# Nanobody design against an Acidobacteriota antitoxin domain protein

The target was an Acidobacteriota protein containing an antitoxin Xre/MbcA/ParS-like toxin-binding domain, and the sequence used may be just one domain of it. The site was a largely helical surface, rich in aliphatic side chains and bordered by loops and a few acidic residues.

Target sequence: MTSPAAVARLVPVIAHAVAVFGDEQKATHWLSTPLPLLDNRAPAELLVTDDGIELVERTLTRIEHNIPS

Starting nanobody (VHH, 121 residues): QVQLVESGGGLVQAGGSLRLSCAASGRTSGTVSTGWFRQAPGKEREFVAVVLSILGITDYAHSVKGRFTISRDNAKNTVYLQMNSLKPEDTAVYYCAVGTARSRPGEYDYWGQGTQVTVSS

Computed backbone of the complex, before any changes:
Amino acid sequence: MTSPAAVARLVPVIAHAVAVFGDEQKATHWLSTPLPLLDNRAPAELLVTDDGIELVERTLTRIEHNIPS
Amino acid sequence: QVQLVESGGGLVQAGGSLRLSCAASGRTSGTVSTGWFRQAPGKEREFVAVVLSILGITDYAHSVKGRFTISRDNAKNTVYLQMNSLKPEDTAVYYCAVGTARSRPGEYDYWGQGTQVTVSS
Repeated sequence: MTSPAAVARLVPVIAHAVAVFGDEQKATHWLSTPLPLLDNRAPAELLVTDDGIELVERTLTRIEHNIPS
Repeated sequence: QVQLVESGGGLVQAGGSLRLSCAASGRTSGTVSTGWFRQAPGKEREFVAVVLSILGITDYAHSVKGRFTISRDNAKNTVYLQMNSLKPEDTAVYYCAVGTARSRPGEYDYWGQGTQVTVSS
């Protein structure tokens, strides 16, 4: 039986954040920063549920597509 | 191209402690997870513990929870496995491994050579 919200499930979202921001320090900063669009919660706070993980992924995808070329 | 150097293995009496180190070098950007695995003679390699590269999130195999602690020193690119209350069944070769942004979930792309831990009764 596997654990819900296992750390392995977080690997894709962490990898996505590092890819979007370019390095670990920038990704950590963003994940730790309360954002108005998340009701002033930091993205890292949301990584405890599957719904929160999905919301963070969608937010990263929006940032990725809005980065000017 | 991450190079992993393990250290800290050895012989210890049951009930004792050891701390394993996994120092990463090379192109460490994009590293997402660092895990410890172990393989006892005649058994399959098994997961022991994992720490994510950011946020300090960790997980453990049930058999070691409460006795082992994984940690990461961000400044040194080094991951530690503190092993307390060691039992003879913890005897194994311990490997560290790193997953990157390109890894499939649960896969690790780079592995160390392994370090032997022997726990005598």

Nothing was measured: every structure was computed, and every binding outcome was inferred from those models. Residues are numbered sequentially along each chain, not by an antibody scheme. All replacements were made in the binder, and each variant was compared with the best sequence so far, called the working design. The starting nanobody had no reliable pose on the target.

## Round 1

V50I, L52V and L55I together had a negative predicted effect on complex formation. All three exchanged one aliphatic side chain for another in CDR2. Neither parent nor variant docked convincingly, so no contact could explain the drop, and the starting sequence remained the working design.

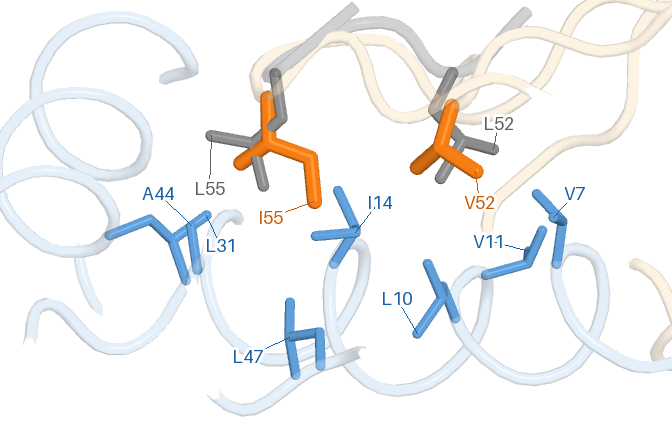
L55I and L52V near target Val7, Ile14 and Leu31, with old side chains in gray, new ones in orange and target residues in blue. Dashes in these pictures mark polar contacts in a single prediction; the text goes by what most predictions agree on, which may be fewer bonds.

## Round 2

The I54L, L55P, G106Y variant was predicted to bind less avidly than the working design. It put a rigid proline into CDR2 and an aromatic ring in place of a CDR3 glycine. With the pose still unresolved, the cause was unclear, and the variant was dropped.

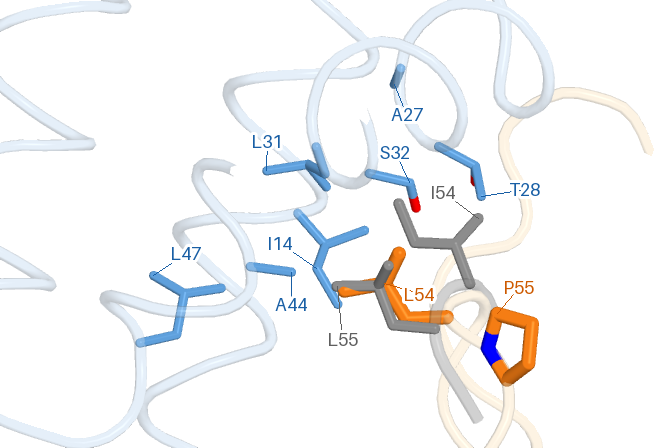
I54L and L55P near target Ile14, Thr28 and Leu31.

## Round 3

The sequence containing T28D, T31P and I54P bound about as tightly as the working design in the prediction. A new charge in CDR1 and prolines in CDR1 and CDR2 left the nanobody without a settled position, and none was kept.

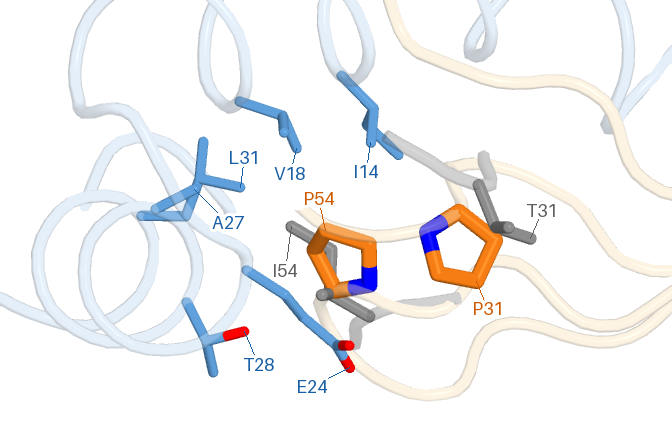
I54P and T31P near target Ile14, Val18 and Glu24.

## Round 4

With L52I and S53H, predicted binding went up. A credible pose appeared, in which CDR2 Ile52 rested against target Val7 and Ile14 while His53 grazed target Glu24. Isoleucine branches closer to the backbone than leucine and may have fitted this hydrophobic surface better, though the two effects could not be separated. Both replacements entered the working design.

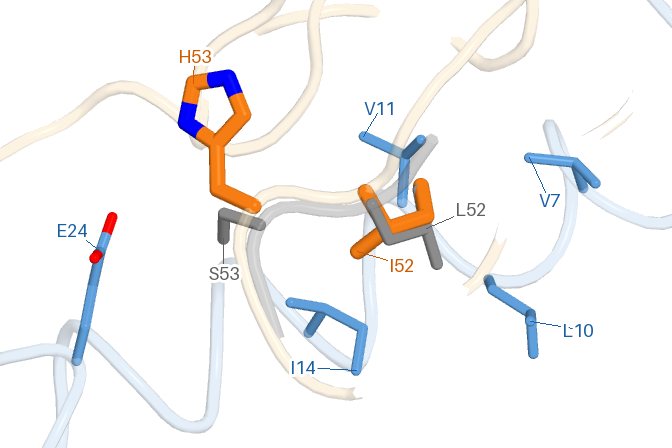
L52I and S53H with target Val7, Ile14 and Glu24.

## Round 5

The predicted consequence of D59P for complex formation was a large loss. Asp59 in CDR2 had lain against target Val7, and with proline the model no longer placed the binder reliably. Proline removes the charge and constrains the backbone, either of which could have mattered. Asp59 stayed.

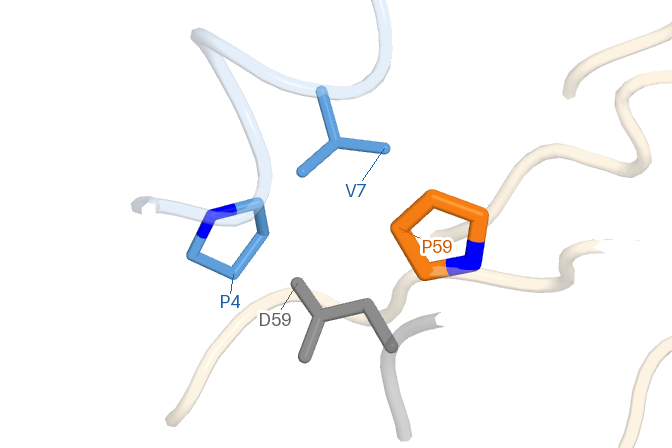
D59P beside target Pro4 and Val7.

## Round 6

The I54L variant was expected to bind more weakly than the working design. Binder Ile54 had contacted target Ile14 and Glu24, whereas leucine gave no dependable pose. The two side chains are equal in size and similarly hydrophobic, which suggested that shape mattered here. The replacement was discarded.

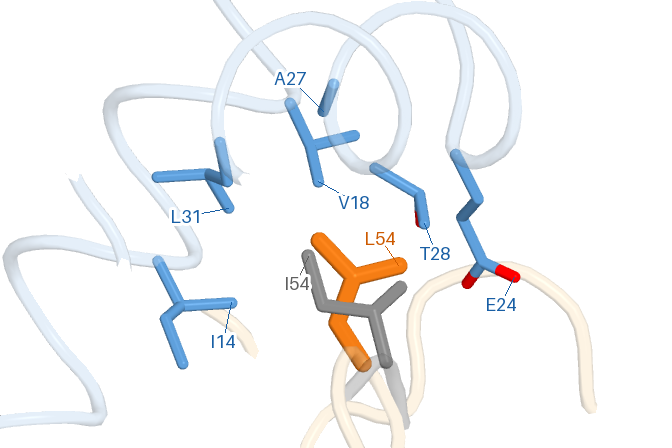
I54L among target Ile14, Glu24 and Thr28.

## Round 7

The sequence containing D59N was modelled to bind far more loosely. The contact between binder Asp59 and target Val7 disappeared along with the defined pose. Asparagine keeps nearly the shape of aspartate but lacks its charge, so the carboxylate probably mattered, perhaps because the start of a nearby target helix favors negative charge. Asp59 was retained.

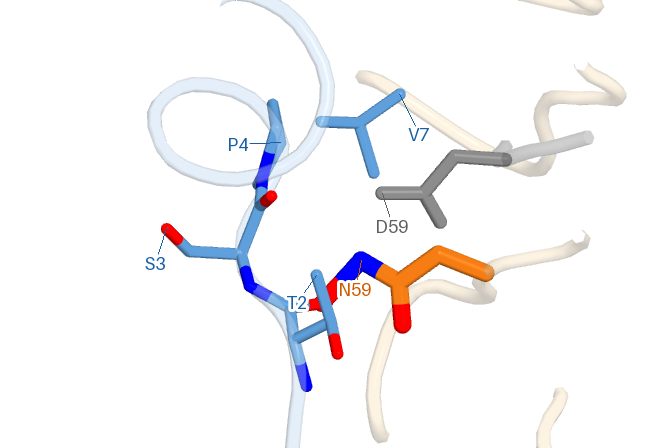
D59N beside target Ser3, Pro4 and Val7.

## Round 8

With G106I, computed binding went down. Gly106 in CDR3 had just brushed target Ser3 and Ala8, and the isoleucine variant could not be placed with confidence. A branched side chain may have crowded this edge of the interface or restricted the loop. Glycine stayed.

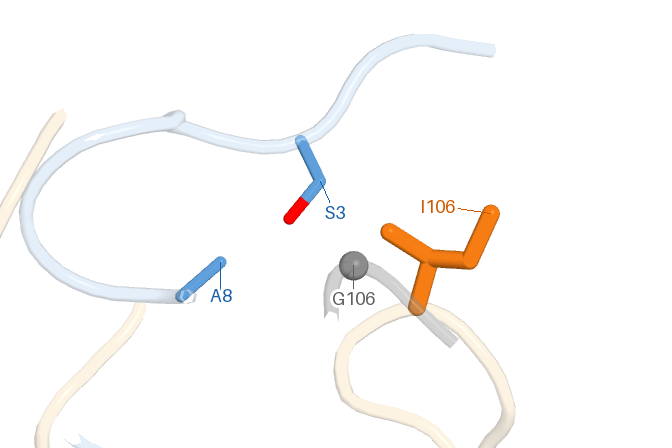
G106I beside target Ser3 and Ala8.

## Round 9

For complex formation, I54A brought a predicted gain. Where binder Ile54 had pressed against target Ile14 and Glu24, alanine touched them and target Thr28 only lightly. Binder Val32 also lost its packing against target Ile14, and binder Ile57 against target Leu10.

The thinner contacts did not explain the gain. Taken with the leucine result, it suggested a cramped position where a small side chain let the loop sit more comfortably. Ala54 joined the working design.

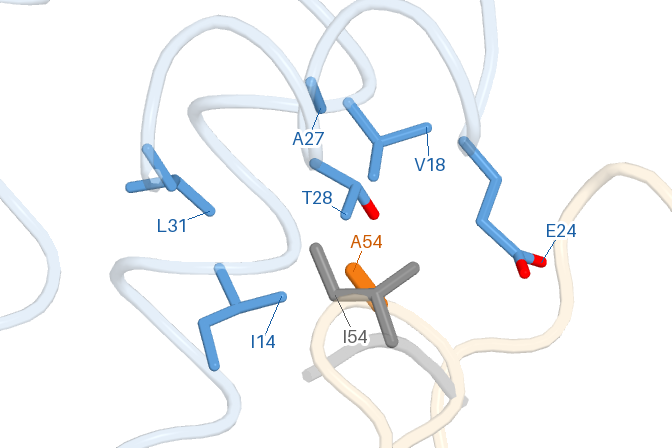
I54A among target Ile14, Glu24 and Thr28.

## Round 10

The I52M, L55N, T100V variant was predicted to bind much less avidly than the working design. Binder Ile52 had covered target Val7, Val11 and Ile14. Binder Leu55 had packed against target Leu31 and Ala44, with a backbone hydrogen bond to target Thr28, while CDR3 Thr100 skimmed target Val11.

The variant had no trustworthy pose. Polar asparagine on a hydrophobic patch was a plausible cause, but the replacements were only tested together, and all were dropped.

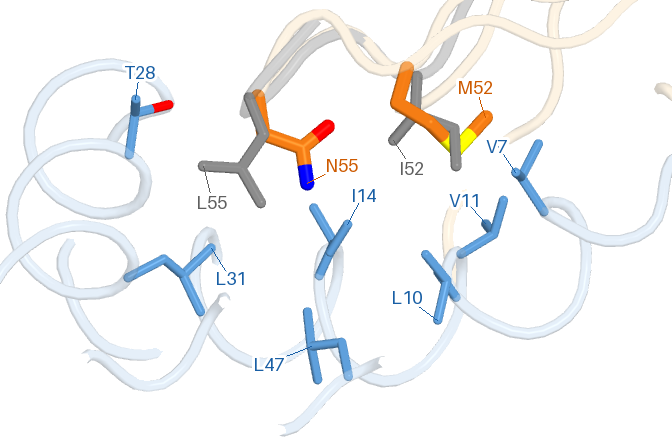
L55N and I52M, laid onto the earlier design's pose, with target Val7, Ile14 and Leu31.

## Round 11

The sequence containing I52Q bound far more loosely in the prediction. The packing of binder Ile52 on target Val7, Val11 and Ile14 gave way to an uncertain pose. Those side chains offer an amide no hydrogen-bond partners, so burying glutamine there was probably costly. Ile52 stayed.

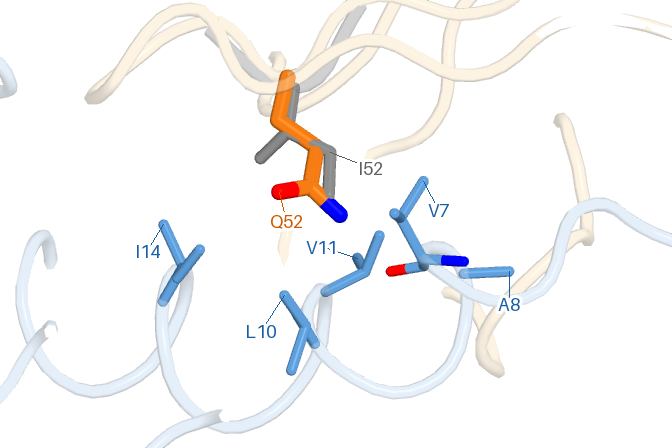
I52Q, laid onto the earlier design's pose, with target Val7, Val11 and Ile14.

## Round 12

With I57S, predicted binding fell sharply. CDR2 Ile57 had leaned on target Val7, and the serine variant failed to dock convincingly. In this background, the pose seemingly depended on the nonpolar surface that isoleucine supplied. The working design was unchanged.

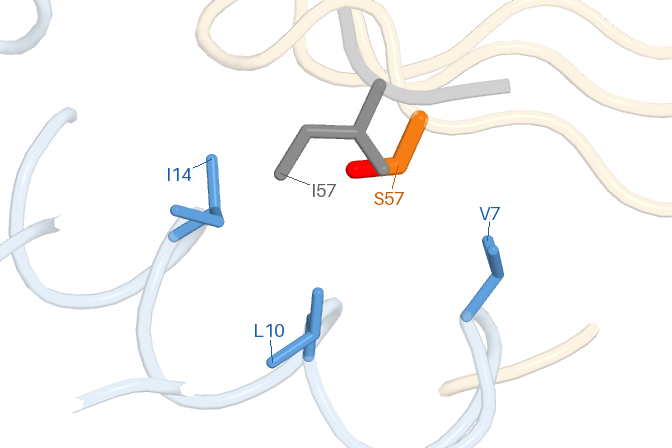
I57S near target Val7, Leu10 and Ile14.

## Round 13

Pairing I52F with G106F meant a large predicted loss for complex formation. Binder Ile52 had sat on target Val7, Val11 and Ile14, and Gly106 had grazed target Pro4 and Ala8. No reliable pose survived. Either ring may have been too bulky, and neither was kept.

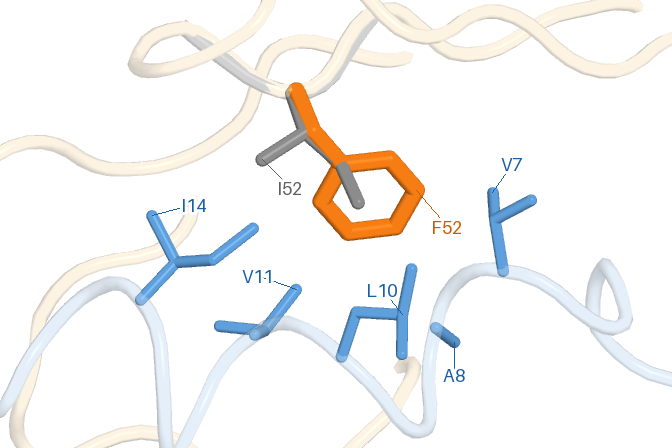
I52F, laid onto the earlier design's pose, with target Val7, Val11 and Ile14.

## Round 14

The G30L, V50I, I57S variant was predicted to bind more avidly than the working design, and its pose shifted. CDR1 Leu30 lightly touched target Val18, Gly22 and Asp23, where glycine had made no lasting contact. CDR2 Ile50 extended valine's faint contact with target Val7 to Ala5, Ala8 and Val11. Ser57 packed against target Val7, as isoleucine had.

Binder Ser29 gained a backbone-to-backbone hydrogen bond with target Glu24, and binder Val32 settled on target Ile14 and Val18. Meanwhile, binder Leu55 left target Leu31 and Ala44, and binder Pro105 left target Ala8.

Since I57S alone had fared badly, its effect evidently depended on its companions, perhaps because the new pose drew more support from CDR1. All three replacements were carried forward.

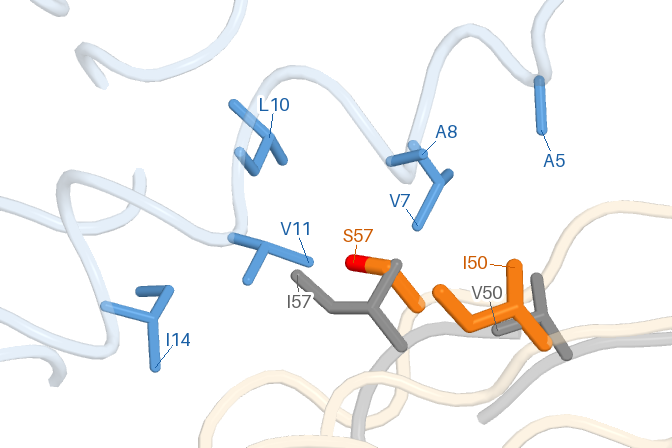
I57S and V50I with target Ala5, Val7, Ala8 and Val11.

## Round 15

The sequence containing S29A and S33L was computed to bind far more loosely. In CDR1, Ala29 preserved the backbone bond to target Glu24 and added packing on target Asp23. Leu33, like serine, only brushed target Val11, and binder Ile52 gained contact with target Leu10. These contacts did not account for the loss, and the pair was dropped.

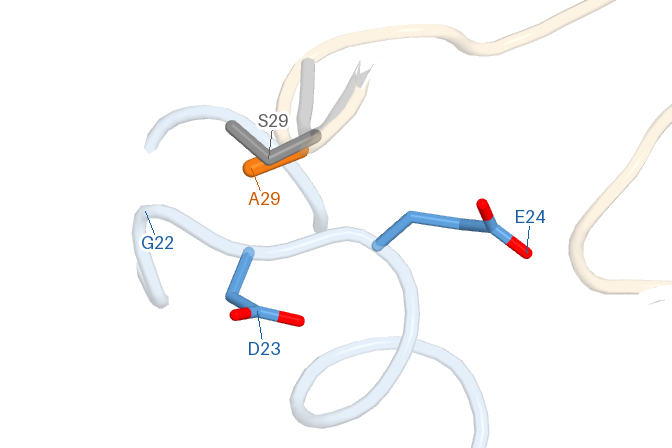
S29A beside target Gly22, Asp23 and Glu24.

## Round 16

With T31I, T58W and A101L, expected binding went down steeply. CDR1 Thr31 had grazed target Val18 and Glu24, CDR2 Thr58 had grazed target Val7, and CDR3 Ala101 had nestled against target Val18 and Ala19. The variant lacked a credible pose. Each replacement added bulk, so crowding was plausible, though no single position could be blamed. None was kept.

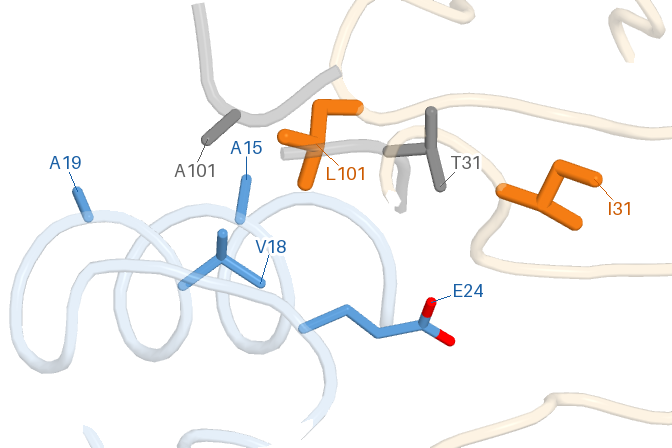
A101L and T31I with target Val18, Ala19 and Glu24.

## Round 17

Combining I52M, S57N and D59E gave a large predicted loss in complex formation. Binder Met52 kept isoleucine's contacts with target Val7 and Ile14 and added Val11, while Asn57 lay on target Leu10 instead of Val7. Binder Asp59 had packed against target Ala5 and Val7 and hydrogen-bonded to the backbone of Ala6. Glu59 bonded to the Val7 backbone instead and packed only on that residue.

Binder Leu55 traded target Leu47 for Leu31, and binder Leu30 and Ile50 gained packing on target Gly22 and Val7, respectively. The contacts gave no clear cause, although the longer acid may have fitted the helix end less well. The variant was discarded.

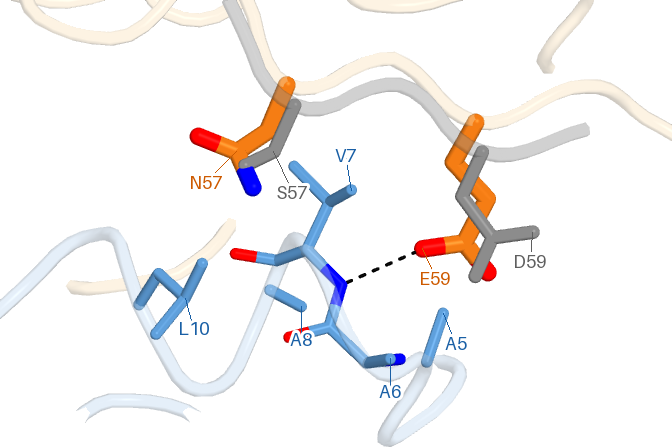
D59E and S57N with target Ala5, Ala6, Val7 and Leu10.

## Round 18

The S29R, I50P, L55I variant was predicted to bind less avidly than the working design. Binder Arg29 kept the backbone bond to target Glu24 and lay against Asp23. Pro50 packed on target Pro4 and Val7, replacing isoleucine's broader, lighter contacts. Ile55 held target Ile14 but lost Leu47.

Binder Leu30, Phe47 and Ile52 gained packing on target Gly22, Pro4 and Leu10, respectively, while binder Ser57 left target Val7 and Asp59 left target Ala5. The CDR2 losses may have outweighed the additions. The working design stood.

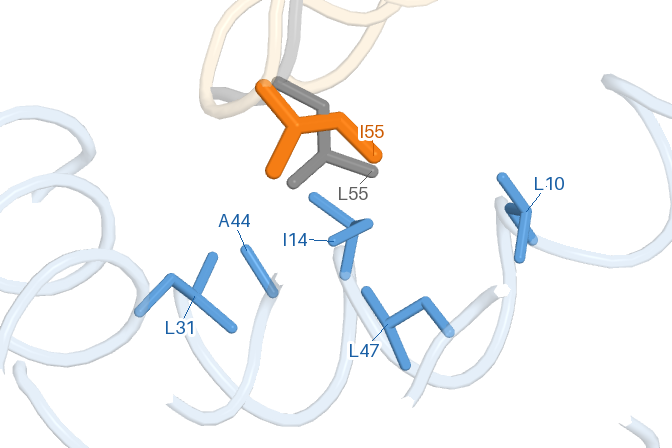
L55I among target Leu10, Ile14 and Leu47.

## Round 19

The sequence containing S33A, G99I and R102N bound more tightly in the prediction. CDR3 Ile99 packed against target Val11, where glycine had made no persistent contact. Ala33 brushed target Val11 just as serine had, and position 102 had no stable contact before or after. The new hydrophobic packing was the most visible explanation, though it was not tested alone. All three replacements were kept.

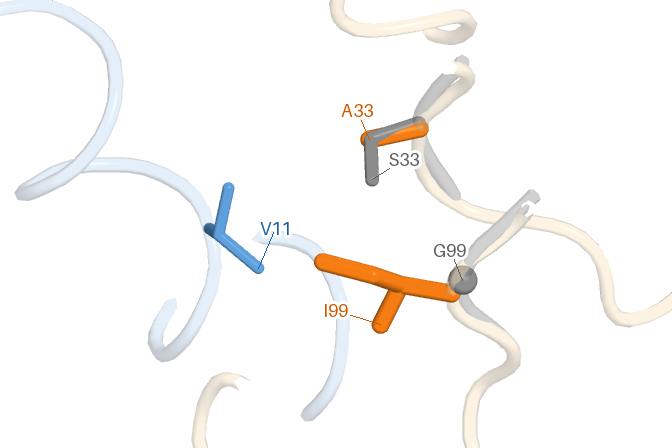
S33A and G99I beside target Val11.

## The final design

The best design overall came from round 19 and carried G30L, S33A, V50I, L52I, S53H, I54A, I57S, G99I and R102N. It had a confidently modelled interface and was predicted to bind far better than the start.

Final sequence: QVQLVESGGGLVQAGGSLRLSCAASGRTSLTVATGWFRQAPGKEREFVAIVIHALGSTDYAHSVKGRFTISRDNAKNTVYLQMNSLKPEDTAVYYCAVITANSRPGEYDYWGQGTQVTVSS

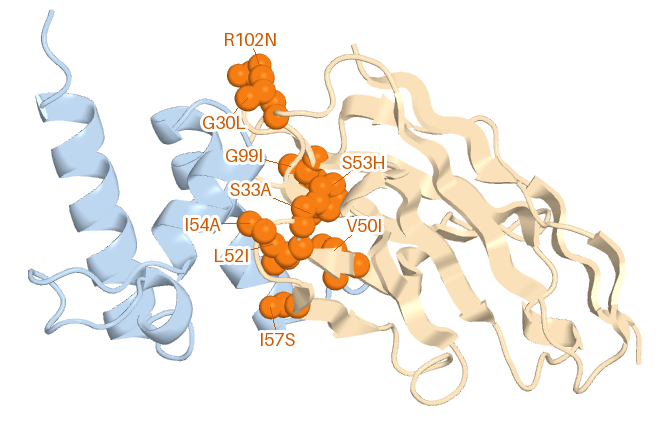
The whole final complex, with the target in pale blue, the binder in pale orange and side chains that differ from the start as orange spheres.

## What the target wants from a binder

The predictions favored aliphatic side chains over the target's hydrophobic helical face. Binder Ile52 was central, covering target Val7, Leu10, Val11 and Ile14. Around it, binder Leu55 met target Leu10, Ile14 and Leu47, Val32 met target Ile14, Ala15 and Val18, and Ile99 met target Val11. Small residues suited the flanks, with binder Ala54 against target Thr28 and Ala101 against target Val18 and Ala19.

Target Glu24 was the polar anchor, making a backbone hydrogen bond with binder Ser29, a salt bridge with framework Arg72 and a packing contact with His53. At target Val7, the models favored aspartate at binder position 59, and accepted serine at 57 only alongside G30L and V50I.

The clearest things to avoid were glutamine at binder position 52, leucine at 54, proline or asparagine at 59, and isoleucine at 106. Methionine or phenylalanine at 52, substitutes for Leu55 and extra bulk at 101 also appeared only in variants predicted to be weaker, but always in combination, so that evidence was less direct.